Q: The target is an anti-sigma factor antagonist from Bacteroidota, possibly just one domain of it: MIDYFILNGETTTISLSGRLLSDNDLQAVSAEVEKLKNWKVILDLKDLSYINSSGIAFLVRILTRSRVNGGDTVICKVNSSLQKLFDITKMQDVFKIYDNQEDAIAHFK

The starting minibinder is: GKKFTKADIVKIFDDNEVDLKALSADEVKKVFVMVAKLKVQGEALDVTYEELVNDFISVFNDAKGEFGYDEDLTKKELREIFSEEAFKALRNN

Predicted structure:
């Protein structure tokens, strides 16, 4: 099960929490992503405890959607539960990853 | 045992609607290899590293036209992105 929160401002922050596993859970977040007006996107993963291949594909979809709309997508606050997985899978080769939201926001300046 | 299939690779696009044209050629290859890494870790794939390299290359290069991608992935590129050491680390976790 996944919970999400979207905060609109100078950037759009999408906070994901729980386990990013199910295509059904992703459909609600996808619907909100399709409504975005600001495509400077920050994925805050502080409370995300697990992610599988479908979840990765979903994050990549957000990246591609943001680029098509003239923006970009970055990640911040990868927690200790995910850090080893992100290191081994080399998530940093596709996404820019920041320790905090301030640095992620600065990416868009 | 379980091996990589064309469906494993194509699922990224059919289920998640990823627009590959918004990614560079290097990014596309890295995304697909990232999926492969997660399948090694999250599923009981019964393959050696050499079998994985051969299977993934064959399936990716056969499937790439279905998602509109026209650049071959080579074994050299795959080994650079997904080393044998990373494979062993993922298998043991």
């Amino acid at each position: 099960m996944i919970d999400y929160f979207i905060l609109n401002g100078e950037t759009t922050t999408i906070s994901l929490s729980g386990r990013l596993l199910s295509d059904n859970d992703l459909q609600a977040v996808s619907a909100e992503v399709e409504k975005l007006k600001n495509w400077k996107v920050i994925l805050d993963l502080k409370d995300l405890s697990y992610i599988n291949s479908s979840g990765i594909a979903f994050l990549v979809r957000i990246l591609t959607r943001s680029r098509v709309n003239g923006g970009d997508t970055v990640i911040c606050k990868v927690n200790s539960s995910l850090q080893k997985l992100f290191d081994i899978t080399k998530m940093q080769d596709v996404f820019k990853i920041y320790d905090n939201q301030e640095d992620a926001i600065a990416h868009f300046k | 045992g379980k091996k990589f299939t064309k469906a494993d690779i194509v699922k990224i696009f059919d289920d998640n609607e990823v627009d590959l044209k918004a990614l560079s050629a290097d990014e596309v290859k890295k995304v697909f290899v990232m999926v492969a890494k997660l399948k090694v870790q999250g599923e009981a794939l019964d393959v050696t590293y050499e079998e994985l390299v051969n299977d993934f290359i064959s399936v990716f290069n056969d499937a790439k036209g279905e998602f509109g991608y026209d650049e071959d992935l080579t074994k050299k590129e795959l080994r650079e992105i997904f080393s044998e050491e990373a494979f062993k680390a993922l298998r043991n976790n």

A: All structures and outcomes here come from computation, and none has been measured experimentally.

Q: Binder Val18 sits in a loop, against the target's Ala57, Val60 and Arg61. What does p.Val18Ala do?

A: It comes out behind the starting reference in the prediction. No reliable binding pose emerges, perhaps because alanine is too small to cover that patch.

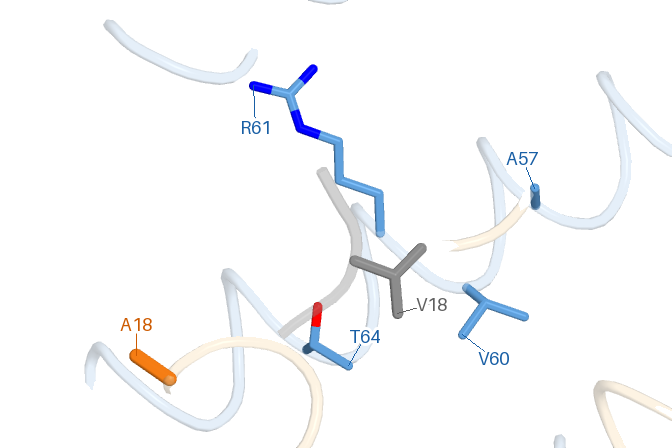
The p.Val18Ala variant is overlaid on the earlier pose near target Ala57, Val60 and Arg61, with the old side chain gray, the new one orange and target residues blue. Here and below, any dashes link polar atoms that lie close in one sampled model; the text counts only contacts that most of the models share.

Q: Next door, binder Glu17 forms salt bridges with target Arg61 and Arg65. What about p.Glu17Asp?

A: Predicted affinity holds about level. The shorter aspartate only grazes both arginines, suggesting that these bridges contribute little.

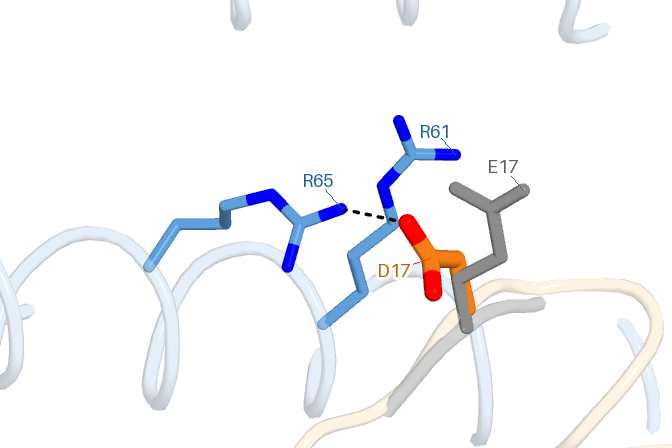
The p.Glu17Asp change is shown with target Arg61 and Arg65.

Q: In helix 2, binder Glu27 forms a salt bridge with target Arg67. How does p.Glu27Leu fare?

A: Predicted affinity falls sharply, and the pose becomes uncertain. Leucine cannot pair with arginine's charge, so this bridge may be an anchor.

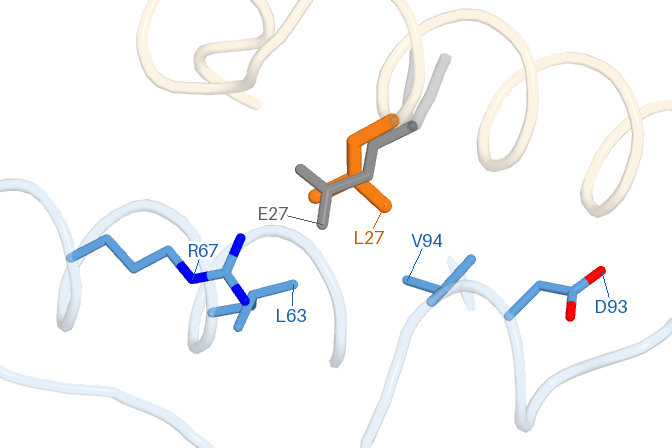
The p.Glu27Leu change appears with target Leu63, Arg67, Asp93 and Val94.

Q: One turn along, binder Lys30 rests against target Asp93. What follows from p.Lys30Gln?

A: The design comes out ahead in the prediction and becomes the reference. Gln30 keeps that contact and adds a hydrogen bond to Asp93, perhaps because its shorter side chain places a donor better. Binder Phe13 also settles against target Ala57, and binder Asp15 no longer lies near the like-charged target Asp23.

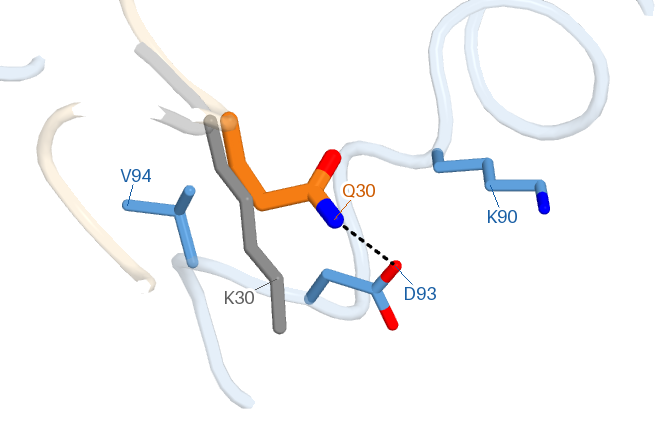
The p.Lys30Gln change is shown with target Lys90, Asp93 and Val94.

Q: Binder Leu38, also in helix 2, nestles among target Asn52, Ser53, Ile56, Leu85 and Thr89. What does p.Leu38Trp do?

A: It is predicted to be harmless, but is not kept. Tryptophan reaches target Ile51, Phe86 and Met91 and hydrogen-bonds to Thr89. Lost contacts at binder Phe13, Glu17 and Val18 may offset those gains.

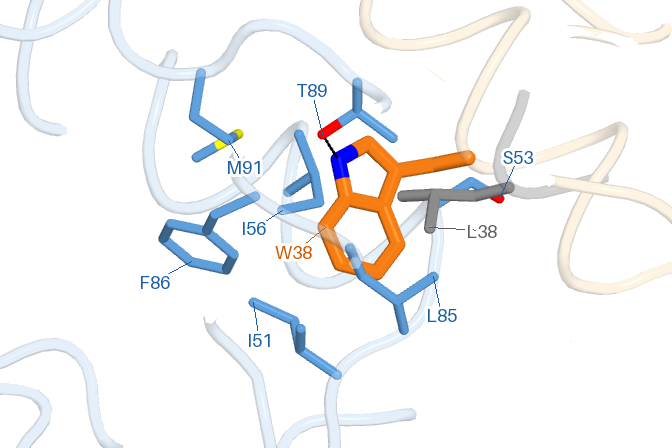
The p.Leu38Trp change appears with target Ile51, Ile56, Leu85, Phe86, Thr89 and Met91.

Q: Its binder neighbor Lys39 just brushes target Ser53. And p.Lys39Ile?

A: That is predicted to be very harmful. Isoleucine likewise only brushes Ser53, while binder Phe13, Val18 and Val35 each lose a contact. The contacts at position 39 itself do not explain the drop.

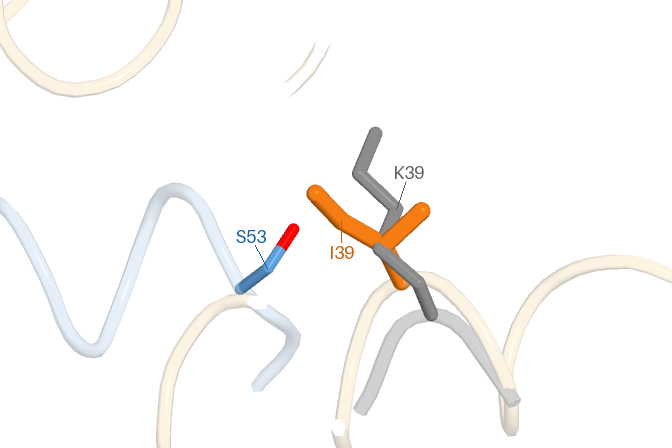
The p.Lys39Ile change is shown with target Ser53.

Q: Take p.Asp19Pro, p.Val31Pro and p.Lys37Glu together. The binder's loop residue Asp19 skims target Thr64 and Val68. In helix 2, Val31 lies against target Val60 and Val94, while Lys37 touches target Thr89 and hydrogen-bonds to the Ile88 backbone.

A: The design comes out far behind in the prediction, without a dependable pose. Proline could disrupt helix 2, and glutamate cannot donate lysine's hydrogen bond, but the effects cannot be separated.

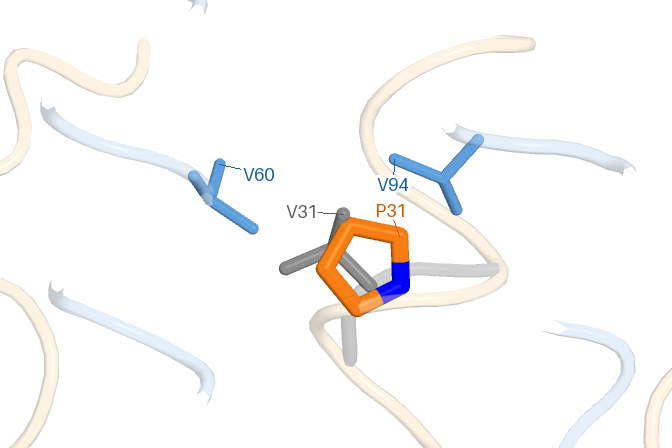
The p.Val31Pro change appears with target Val60 and Val94.

Q: What about p.Leu23Glu, p.Glu27Pro and p.Leu90Tyr? The binder's loop residue Leu23 touches target Thr64, Glu27 pairs with target Arg67, and Leu90 in helix 5 meets target Ile88.

A: Predicted affinity falls steeply, and no pose is convincing. Losing the salt bridge might suffice, though adding charge at 23 or bulk at 90 could contribute.

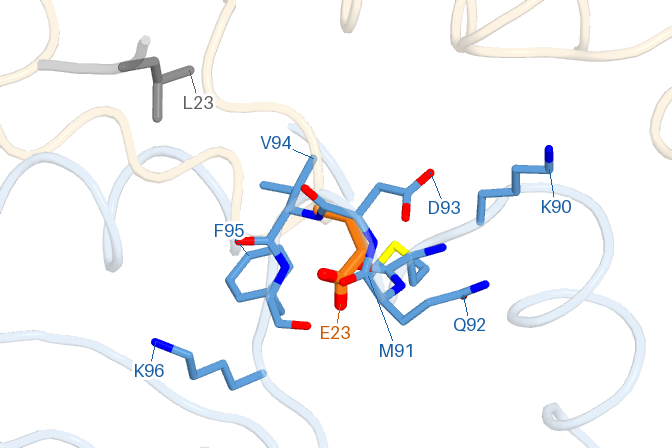
The p.Leu23Glu variant is overlaid on the earlier pose beside target Lys90 through Lys96.

Q: In helix 1, binder Phe13 leans on target Ala57. How does p.Phe13Leu do?

A: It comes out about even in the prediction. Leucine hardly reaches Ala57, and binder Val35 loses target Ser53, so the ring seems dispensable.

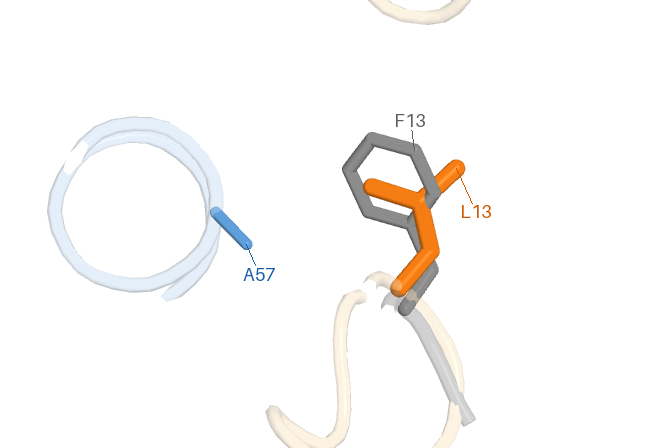
The p.Phe13Leu change is shown with target Ala57.

Q: Consider p.Asp19His, p.Ala22Arg and p.Val31Trp. Binder Asp19 skims target Thr64 and Val68, and Val31 meets target Val60 and Val94. The binder's loop residue Ala22 touches target Thr64 and makes a backbone hydrogen bond with Arg67.

A: The trio is predicted to be very harmful, leaving the pose unresolved. Larger side chains may crowd positions 22 and 31, and arginine may repel target Arg67, but no change is isolated.

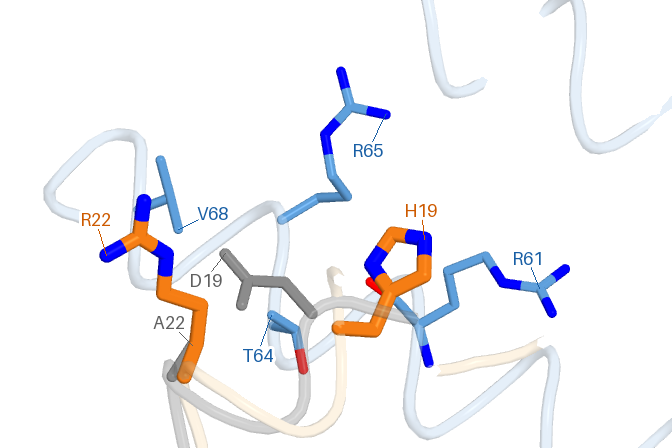
The p.Asp19His and p.Ala22Arg changes appear with target Arg61, Thr64, Arg65 and Val68.

Q: What of p.Glu27Asp, p.Val31Ser and p.Ala89Val? Binder Glu27 pairs with target Arg67, Val31 covers target Val60 and Val94, and Ala89 in helix 5 grazes target Ile88.

A: Predicted affinity falls a long way. Asp27 keeps the bridge and Val89 rests on Ile88, but Ser31 scarcely reaches the two valines, and binder Ala22 loses its hydrogen bond. Weaker hydrophobic packing is a plausible cause; the bridge alone appears insufficient.

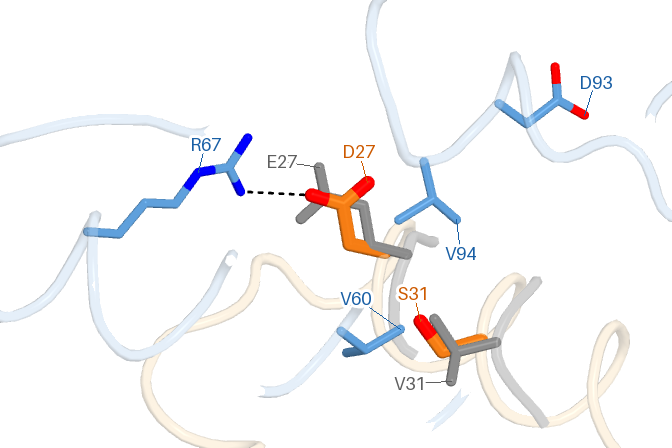
The p.Glu27Asp and p.Val31Ser changes are shown with target Val60, Arg67 and Val94.

Q: And p.Glu27Ser, p.Leu38Ser and p.Ala89Ser? These replace the binder's partner for target Arg67, its leucine against target Ile56 and Leu85, and its light contact with target Ile88.

A: The design comes out well behind in the prediction and has no trustworthy pose. Small, polar serines probably replace neither the charge pairing nor the nonpolar packing.

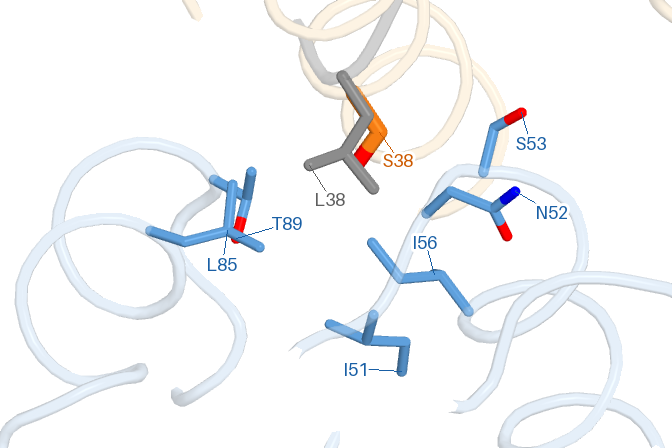
The p.Leu38Ser change appears with target Asn52, Ser53, Ile56, Leu85 and Thr89.

Q: Binder Val35, in helix 2, sits against target Ser53. What does p.Val35Ala do?

A: Predicted affinity falls. Alanine makes no consistent target contact, so valine's extra methyl groups probably help fill this spot.

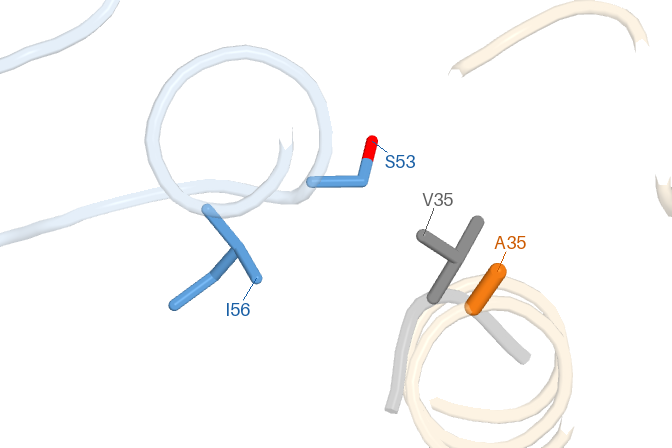
The p.Val35Ala change is shown with target Ser53 and Ile56.

Q: How about p.Phe13Leu, p.Asp19Glu and p.Lys39Tyr? Binder Phe13 touches target Ala57, Asp19 skims target Thr64 and Val68, and Lys39 brushes target Ser53.

A: The combination is predicted to be harmful. Glu19 gains a salt bridge with target Arg65 and a backbone hydrogen bond with Thr64, but Leu13 and Tyr39 make only glancing contact, and binder Val35 loses target Ser53. Since p.Phe13Leu alone is neutral, the other changes or their combination probably carry the cost.

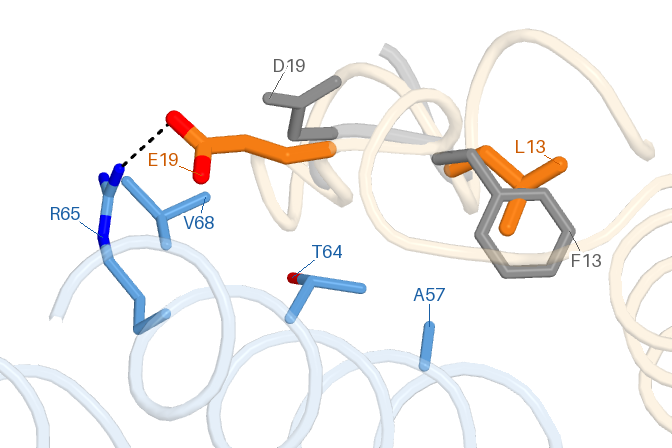
The p.Asp19Glu and p.Phe13Leu changes appear with target Ala57, Thr64, Arg65 and Val68.

Q: What happens with p.Glu27Ser, p.Leu38Asn and p.Ala89Leu? Again, binder Glu27 pairs with target Arg67, Leu38 meets target Ile56 and Leu85, and Ala89 grazes target Ile88.

A: Predicted affinity falls heavily, with no credible pose. Asparagine is close to leucine in size but polar, which may suit this site poorly, though the missing bridge could also explain the result.

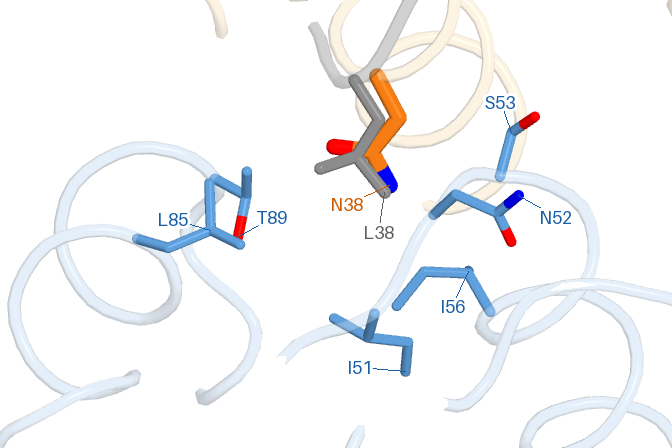
The p.Leu38Asn variant is overlaid on the earlier pose near target Ile56, Leu85 and Thr89.

Q: Take p.Val18Ala, p.Lys37Met and p.Lys39His. In the reference, binder Val18 touches target Val60 and Arg61, Lys37 engages target Ile88 and Thr89, and Lys39 brushes target Ser53.

A: This comes out far behind in the prediction. Ala18 and Met37 lack stable contacts, His39 only brushes Ser53, and binder Ile12, Phe13 and Asn16 lose their packing. New contacts at binder Asp19 and Gln30 apparently cannot compensate. Ala18, unfavorable alone, probably contributes.

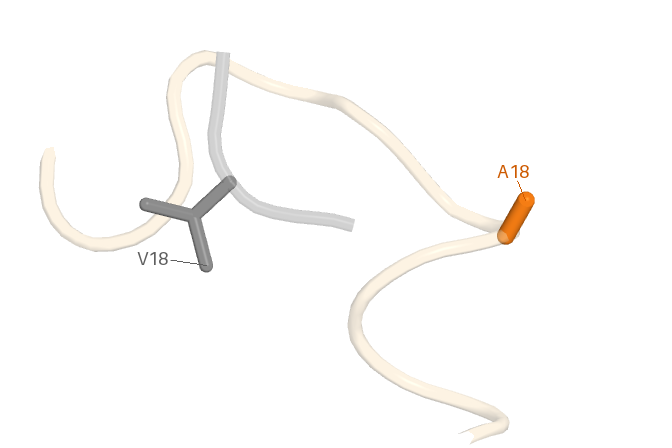
The p.Val18Ala change is shown with the old binder overlaid on the new pose and no target residue close enough to draw.

Q: Binder Asn16, in helix 1, lies against target Ala57. What about p.Asn16Asp?

A: It is predicted to be harmful. Aspartate keeps no steady contact, and nearby contacts rearrange, with binder Ile12 moving from target Ser53 to Ala57. A charge may be unwelcome against that nonpolar alanine.

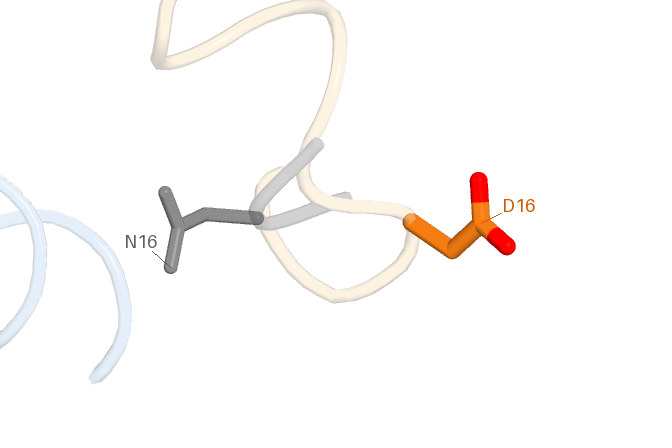
The p.Asn16Asp change is shown with the old binder overlaid on the new pose and no target residue within drawing range.

Q: How do p.Lys37Gln, p.Leu38Trp and p.Lys39Ile fare together? Binder Lys37 engages target Ile88 and Thr89, Leu38 sits by target Ile56 and Leu85, and Lys39 brushes target Ser53.

A: Predicted affinity rises, making this the reference. Gln37 gives up the hydrogen bond but still touches Thr89. Trp38 adds target Ile51 and Phe86 and hydrogen-bonds to Thr89, while Ile39 now presses against Ser53. Binder Ala89 gains target Ile88, and binder Asn93 gains target Lys84 and Leu85, although binder Phe13, Ala22 and Met34 each lose a contact. Singly, Trp38 is neutral and Ile39 very harmful in the prediction, and Gln37 is untested, so the gain may depend on their fitting together.

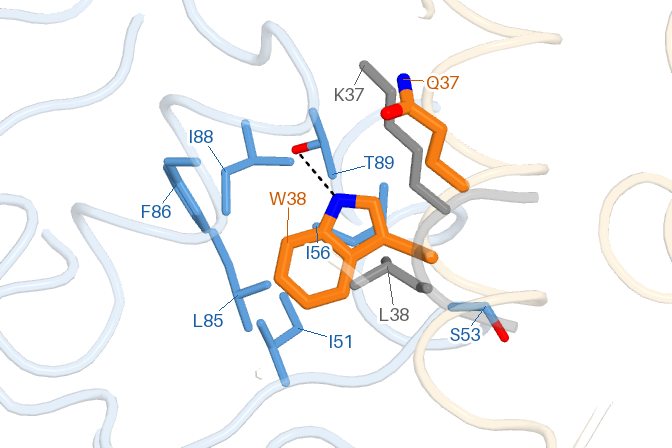
The p.Leu38Trp and p.Lys37Gln changes appear with target Ile51, Ile56, Leu85, Phe86, Ile88 and Thr89.

Q: Which design is best overall?

A: That one, which carries p.Lys30Gln, p.Lys37Gln, p.Leu38Trp and p.Lys39Ile. It comes out far ahead of the start in the prediction, with a confidently modelled interface: GKKFTKADIVKIFDDNEVDLKALSADEVKQVFVMVAQWIVQGEALDVTYEELVNDFISVFNDAKGEFGYDEDLTKKELREIFSEEAFKALRNN

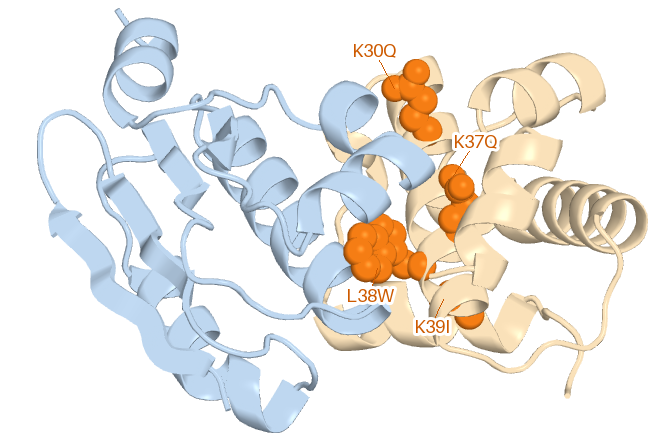
The whole final complex shows the target in pale blue, the binder in pale orange and the changed side chains as orange spheres.

Q: What does this target want from a binder?

A: The predictions favor a largely nonpolar helix 2 face. Binder Val31 and Met34 cover target Val60, Met91 and Val94, while leucine or tryptophan at 38 fills the site around target Ile56, Leu85 and Thr89. Tryptophan does best alongside Gln37 and Ile39.

They also favor binder Glu27 opposite target Arg67, valines at 18 and 35, and neutral asparagine at 16. Glutamine is preferred to lysine at 30, although its hydrogen bond does not persist in the final model. Binder positions 13 and 17 tolerate conservative replacements.

They disfavor removing the charge at 27, shrinking 18 or 35 to alanine, aspartate at 16, and isoleucine at 39 on its own. Prolines in helix 2, serine or tryptophan at 31, and small polar residues at 38 also look risky, though that evidence comes only from combined changes.